# Mutating a nanobody against a Dendrobium phytocyanin domain

The starting design is a 114-residue nanobody that meets its target, a phytocyanin domain-containing protein from Dendrobium, through all three CDR loops.

Target sequence: MAQQRLWVALLVILLLKSKPTESNHYVVGDNEGWTYGVSSWPKGKVFYHNNVLVCMYEAVFNYQAGFHNVVRVNRHEYETCQPNPNSKTYDSGHDELRLKRGMNYFICSVPGHCHDGGMNISINAL

Starting nanobody: QVQLVESGGGLVQAEGSLRLSCLVSGDEFNLALLGWYRQAPGKQREFVARIIYNGRTTYADSVRGRFTISKDNSKKTLYLQMGSLQPEDTAVYYCRLLGRGDYWGQGTQVTVSS

This is the structural model for those sequences.
Amino acid sequence: MAQQRLWVALLVILLLKSKPTESNHYVVGDNEGWTYGVSSWPKGKVFYHNNVLVCMYEAVFNYQAGFHNVVRVNRHEYETCQPNPNSKTYDSGHDELRLKRGMNYFICSVPGHCHDGGMNISINAL
Amino acid sequence: QVQLVESGGGLVQAEGSLRLSCLVSGDEFNLALLGWYRQAPGKQREFVARIIYNGRTTYADSVRGRFTISKDNSKKTLYLQMGSLQPEDTAVYYCRLLGRGDYWGQGTQVTVSS
Repeated sequence: MAQQRLWVALLVILLLKSKPTESNHYVVGDNEGWTYGVSSWPKGKVFYHNNVLVCMYEAVFNYQAGFHNVVRVNRHEYETCQPNPNSKTYDSGHDELRLKRGMNYFICSVPGHCHDGGMNISINAL
Repeated sequence: QVQLVESGGGLVQAEGSLRLSCLVSGDEFNLALLGWYRQAPGKQREFVARIIYNGRTTYADSVRGRFTISKDNSKKTLYLQMGSLQPEDTAVYYCRLLGRGDYWGQGTQVTVSS
């Protein structure tokens, strides 16, 4: 009587491992990309978190390499524009970062870009 | 190294006009956030206007409709056209370039007499 549970479990595993699966990329800033004044971009949008069992959701940051960067930060670091010195800094010019359930905070840590340049976003991923 | 040199300041009567210029050296002009700030005696430096590489502009509420920021990429020059000037606009005006670094000019004095 466990055969149907085994087959359902195997089917779920196969569906989760199959490629290509649906991949949803949120292109930060749309056509303008990760640039000055992007802070309002998330307003009015609905975001989902990355769940490898269901669908892959990532934020995509497009910018000129060497001019900006991307740092995932906590709420305090976001509000102060001061990232932890040990934080991973992405600077490739095309970064794809998984969205976690709940609040996701990202800044550009190049001096002045967050505070005065408006290069900070908060994303509530459902 | 990036250097910024402001010019065009001076004494003007109320309701008059001035055009400030900021000549920028180096290769960051086109992509940078460029802006004007001002500092009146005894006050903190305050934002006036900014323009980014795609031409999008932002103004402080106190100058919206009276001031126009613009730039010429070929001349590497940032401009501030100031109209309907009032004594409250009296300040040292600073040019700013925010690129890979954060650079400021030395300022130009604008004095508006009543």

Numbering is sequential along each chain, not an antibody scheme. In CDR1, Leu31 and Leu33 lie against the target's Phe67 and Tyr36, respectively. CDR2 faces target loop residues Glu32, Thr35 and Tyr36, while CDR3 reaches across Tyr36, Phe67 and a helical stretch bearing His113 and Asp116.

Every structure and outcome here comes from computation, not from an assay. Each design is compared with the parent sequence, meaning the best one so far.

## Design 1: Glu28Asp

The modeled complex suggests that Glu28Asp tightens binding. In CDR1, glutamate only grazes the target's Phe67, whereas aspartate rests against it. The shorter side chain may fit better while keeping the same charge. This becomes the parent sequence.

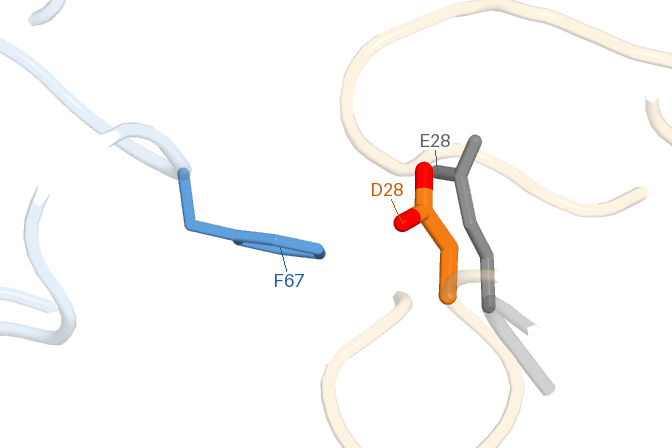
Glu28Asp beside the target's Phe67, with the old side chain gray, the new one orange and target residues blue. These views use one predicted model apiece and draw its polar contacts as dashes; the text follows the consensus of the predictions, so the two can differ.

## Design 2: Tyr53Trp

Given Tyr53Trp, the variant is expected to surpass the parent sequence in binding. This CDR2 tyrosine hydrogen-bonds to the backbone of the target's Glu32 and leans on Thr35. Tryptophan reverses those roles, lying against Glu32 and hydrogen-bonding to Thr35. Its broader ring and indole NH probably suit this loop better. The mutation is kept.

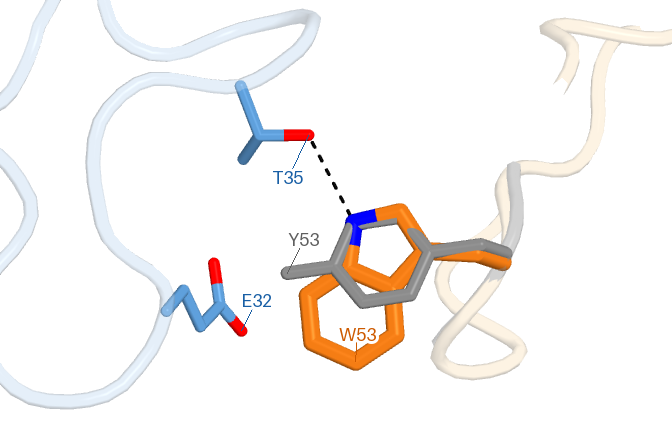
Tyr53Trp with the target's Glu32 and Thr35.

## Design 3: Arg100Leu

Should Arg100Leu be adopted, the target is predicted to be held about equally tightly. Both side chains contact the target's Phe67 from CDR3, suggesting that arginine's hydrocarbon stem matters more than its positive charge. Nanobody Arg56 and Leu98 gain contacts without a net benefit, and Arg100 stays.

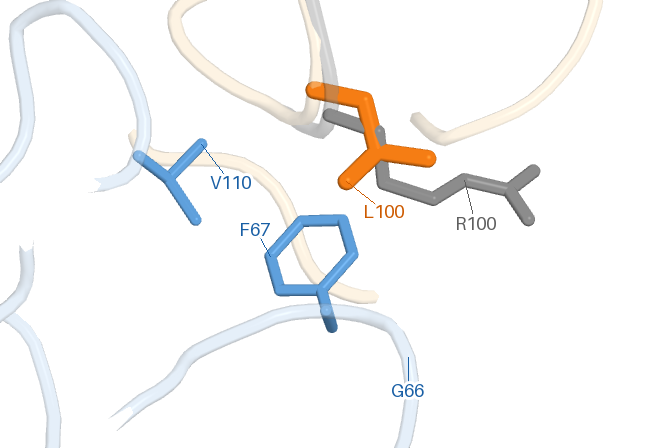
Arg100Leu with the target's Gly66, Phe67 and Val110.

## Design 4: Ala32Thr

Ala32Thr seems, in the model, to hurt binding badly. This CDR1 alanine brushes the target's Tyr36 and Phe67, while threonine brushes only Tyr36. So small a change hardly explains the loss, though a branched side chain may crowd the loop. Alanine stays.

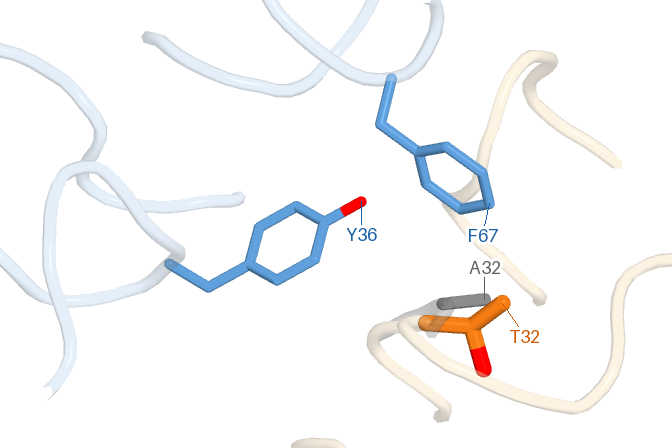
Ala32Thr with the target's Tyr36 and Phe67.

## Design 5: Leu33Phe

The sequence containing Leu33Phe is predicted to bind with essentially unchanged tightness. Phenylalanine preserves this CDR1 position's contact with the target's Tyr36 and also reaches Gly117. Either hydrophobic side chain apparently serves, so the parent sequence stands.

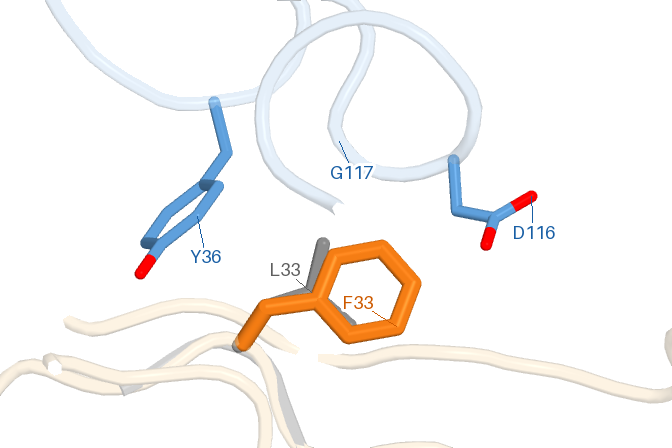
Leu33Phe with the target's Tyr36, Asp116 and Gly117.

## Design 6: Gly99Asn

For the Gly99Asn variant, predicted binding is far worse. Asparagine retains the CDR3 glycine's backbone hydrogen bond to the target's His113, adds one to Tyr36 and contacts Phe67. Elsewhere, nanobody Leu33 reaches Gly117, but Asp28 loses Phe67. A side chain here may wedge the neighboring loops out of position, so glycine stays.

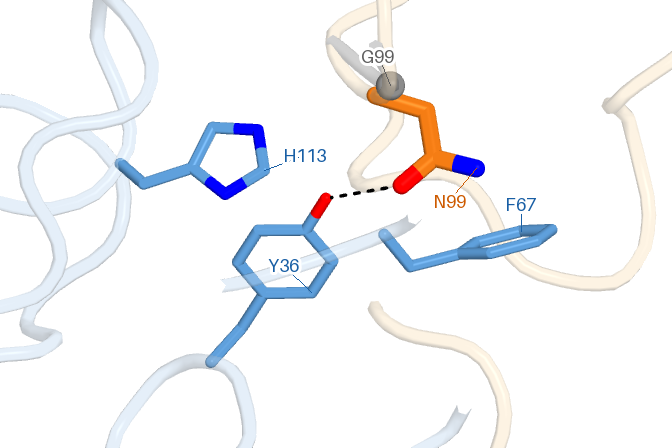
Gly99Asn with the target's Tyr36, Phe67 and His113.

## Design 7: Leu98Phe

The modeled complex suggests that Leu98Phe greatly loosens binding. This CDR3 leucine nestles among the target's Tyr36, Gly112 and His113. Phenylalanine keeps the backbone hydrogen bond to Tyr36 and the Gly112 contact, but trades packing with Tyr36 and His113 for Asp116, against which nanobody Arg96 no longer rests. The flat ring probably has the wrong shape for this hollow, and it is dropped.

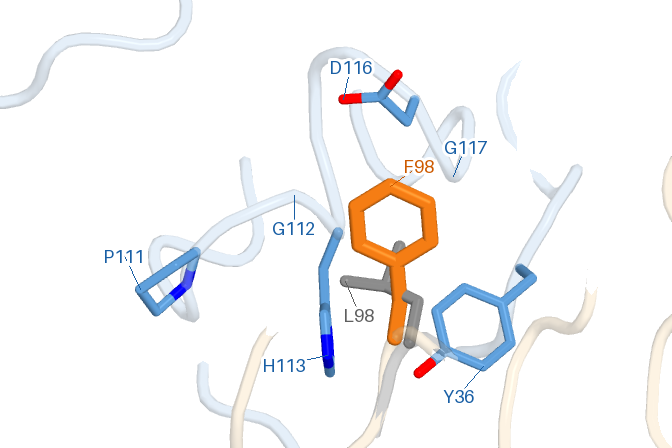
Leu98Phe with target residues including Tyr36, Gly112, His113 and Asp116.

## Design 8: Arg96Phe

Given Arg96Phe, the variant is expected to fall far short of the parent sequence. In CDR3, arginine lies against the target's Asp116 and forms a salt bridge with it. Phenylalanine makes no lasting contact, and although nanobody Leu98 now touches Asp116, it cannot supply the missing charge. Arg96 stays.

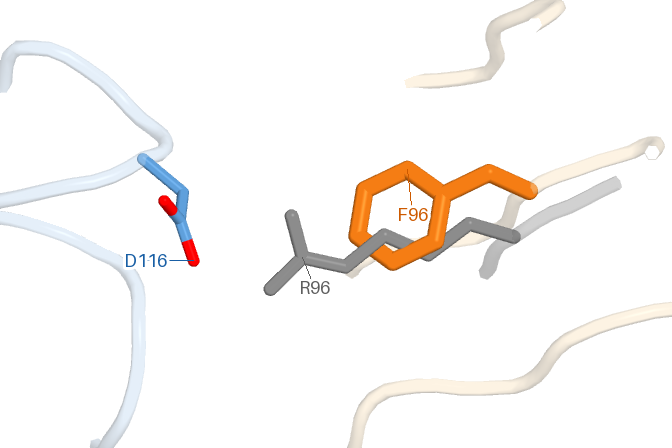
Arg96Phe beside the target's Asp116.

## Design 9: Asp28Met

Should Asp28Met be adopted, the target is predicted to be held more weakly. Methionine meets the target's Phe67 just as aspartate does, so the contacts leave the loss unexplained. Aspartate, which may help shape CDR1, is retained.

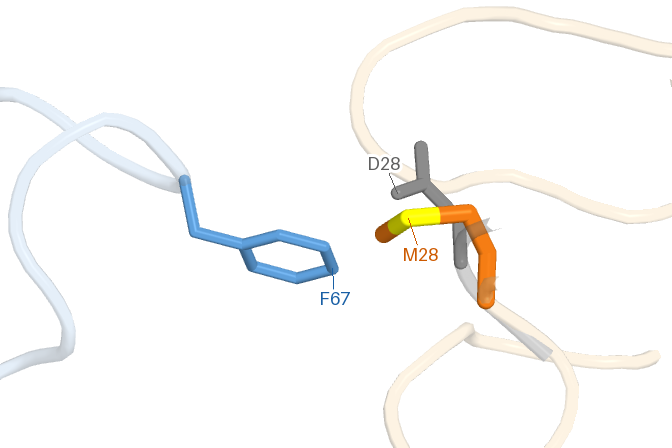
Asp28Met beside the target's Phe67.

## Design 10: Arg100Asp

Arg100Asp appears very harmful to modeled binding. Arginine's contact with the target's Phe67 gives way to glancing touches of Gly66, Phe67 and Val110. Unlike arginine or leucine, aspartate offers little nonpolar surface and probably puts its charge too near a hydrophobic patch. It is discarded.

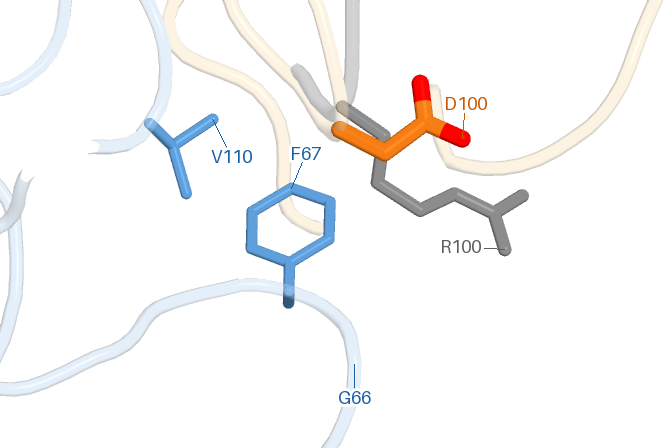
Arg100Asp with the target's Gly66, Phe67 and Val110.

## Design 11: Arg50Tyr

The sequence containing Arg50Tyr is predicted to bind more tightly. This CDR2 arginine hydrogen-bonds to the backbone of the target's Asp116, while tyrosine only skims Tyr36, Gly37 and Asp116. Nanobody Arg56 also settles against the target's Glu32, but it did so with Arg100Leu to no advantage. The contacts therefore do not clearly explain the gain. This becomes the parent sequence.

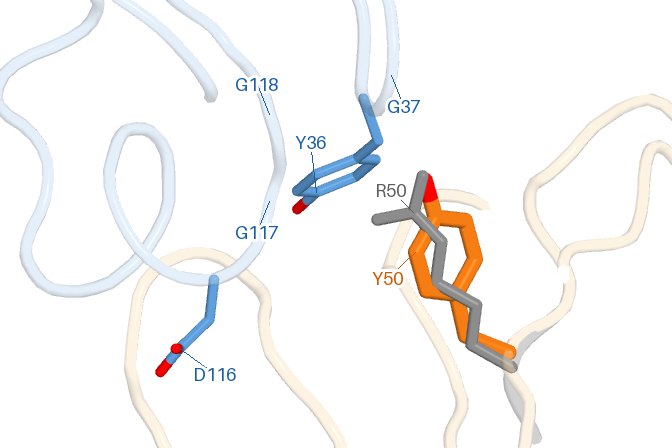
Arg50Tyr with target residues including Tyr36, Gly37 and Asp116.

## Design 12: Gly99Tyr

For the Gly99Tyr variant, predicted binding is much worse. The backbone hydrogen bond to the target's His113 survives and the new ring meets Phe67, but nanobody Asp28 again loses its Phe67 contact. As with asparagine, crowding is a plausible cause. Glycine stays.

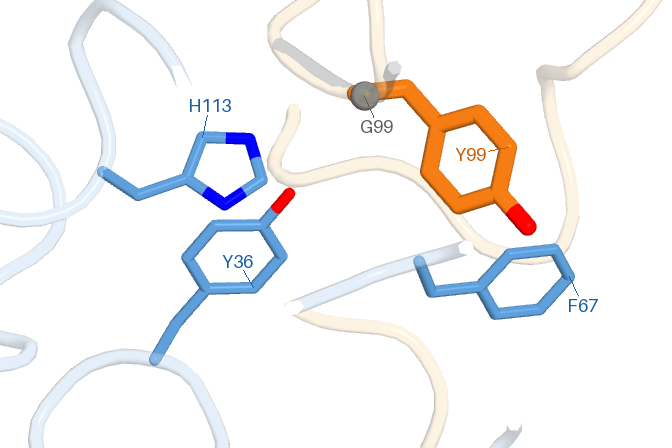
Gly99Tyr with the target's Tyr36, Phe67 and His113.

## Design 13: Asp28Leu

The modeled complex suggests that Asp28Leu loosens binding. Leucine barely reaches the target's Phe67, which aspartate contacts well. With glutamate and methionine also trailing aspartate, this position seems to favor a short, polar side chain despite its aromatic neighbor. Asp28 stays.

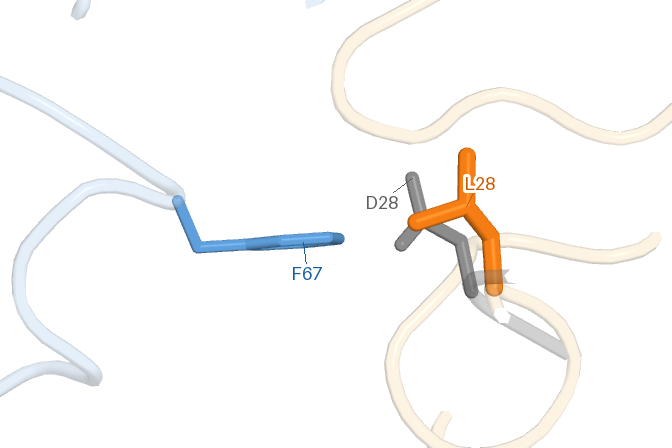
Asp28Leu beside the target's Phe67.

## Design 14: Gly99Pro

Given Gly99Pro, the variant is expected to fall short of the parent sequence in binding. Proline keeps the backbone hydrogen bond to the target's His113 and touches Phe67, while nanobody Arg100 gains hydrogen bonds to the backbone of Gly66 and Phe67. The loss is milder than with asparagine or tyrosine, but all three suggest a need for glycine's small size or flexibility. Glycine is retained.

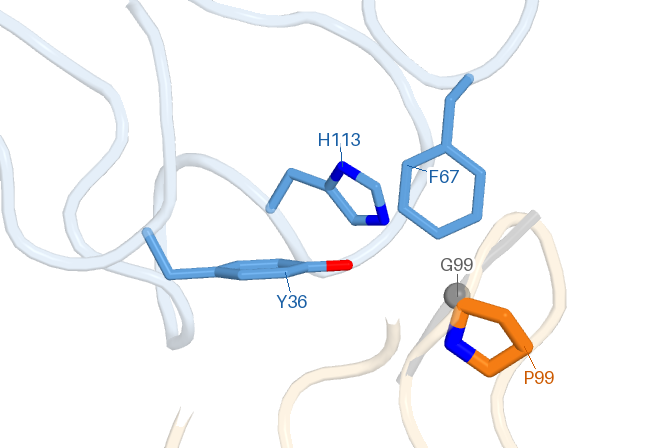
Gly99Pro with the target's Tyr36, Phe67 and His113.

## Design 15: Arg96Ser

Should Arg96Ser be adopted, the predicted hold on the target is far weaker. The model cannot place this variant reliably, so its contacts are unknown. Short, neutral serine cannot reproduce the salt bridge to the target's Asp116, and together with Arg96Phe this suggests that the charge pair anchors the complex. Arginine stays.

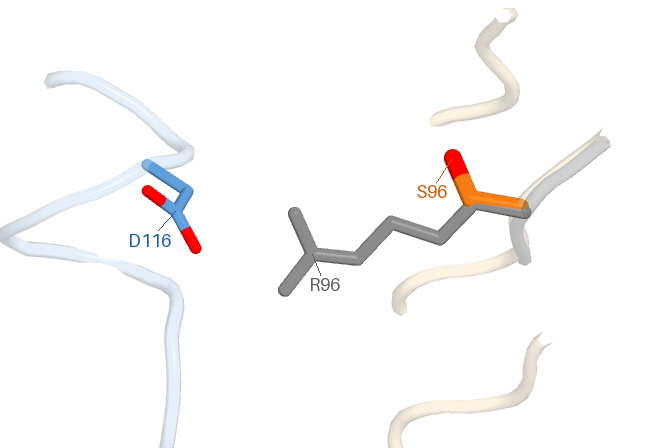
Arg96Ser laid onto the parent sequence's pose, beside the target's Asp116.

## Design 16: Ile52Leu

Ile52Leu seems to hurt predicted binding. Both isomers contact the target's Tyr36 from CDR2, but with leucine, nanobody Arg56 loses its packing against Glu32 and its hydrogen bond to the Tyr36 backbone. Nanobody Arg100 gains contact with Gly66, evidently too little to compensate. Isoleucine's branching may help position Arg56, and it is retained.

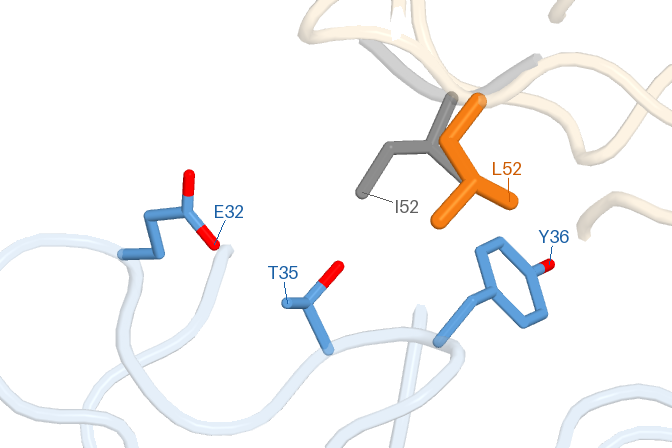
Ile52Leu with the target's Glu32, Thr35 and Tyr36.

## The resulting nanobody

The best sequence is design 11, carrying Glu28Asp, Arg50Tyr and Tyr53Trp. It is predicted to bind far better than the start, with a confidently modeled interface.

Final nanobody: QVQLVESGGGLVQAEGSLRLSCLVSGDDFNLALLGWYRQAPGKQREFVAYIIWNGRTTYADSVRGRFTISKDNSKKTLYLQMGSLQPEDTAVYYCRLLGRGDYWGQGTQVTVSS

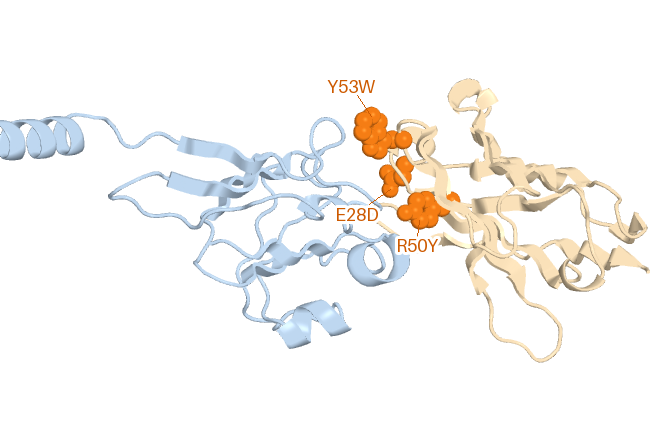
The final complex, with the target pale blue, the nanobody pale orange and the side chains that differ from the start as orange spheres.

## What this target wants from a binder

In CDR3, the predictions favor Arg96 paired with the target's Asp116, Leu98 against Gly112 and His113, and glycine at 99. The backbones of Leu98 and Gly99 hydrogen-bond to the target's Tyr36 and His113, respectively. Position 100 needs nonpolar surface for Phe67, from either arginine or leucine.

In CDR1, they favor a short aspartate at 28, alanine at 32, and leucine or phenylalanine at 33 against the target's Tyr36. Leu31, left untested, contacts the target's Gln64 and Phe67.

In CDR2, they favor tyrosine at 50, isoleucine at 52 and tryptophan at 53. The untested Asn54 and Arg56 engage the target's Glu32 through a hydrogen bond and a salt bridge.

The predictions argue against removing the charge at 96, placing aspartate at 100, making 28 hydrophobic, swapping Ile52 for leucine, or adding bulk at 32, 98 or 99. On this surface, extra contacts alone do not ensure better predicted binding.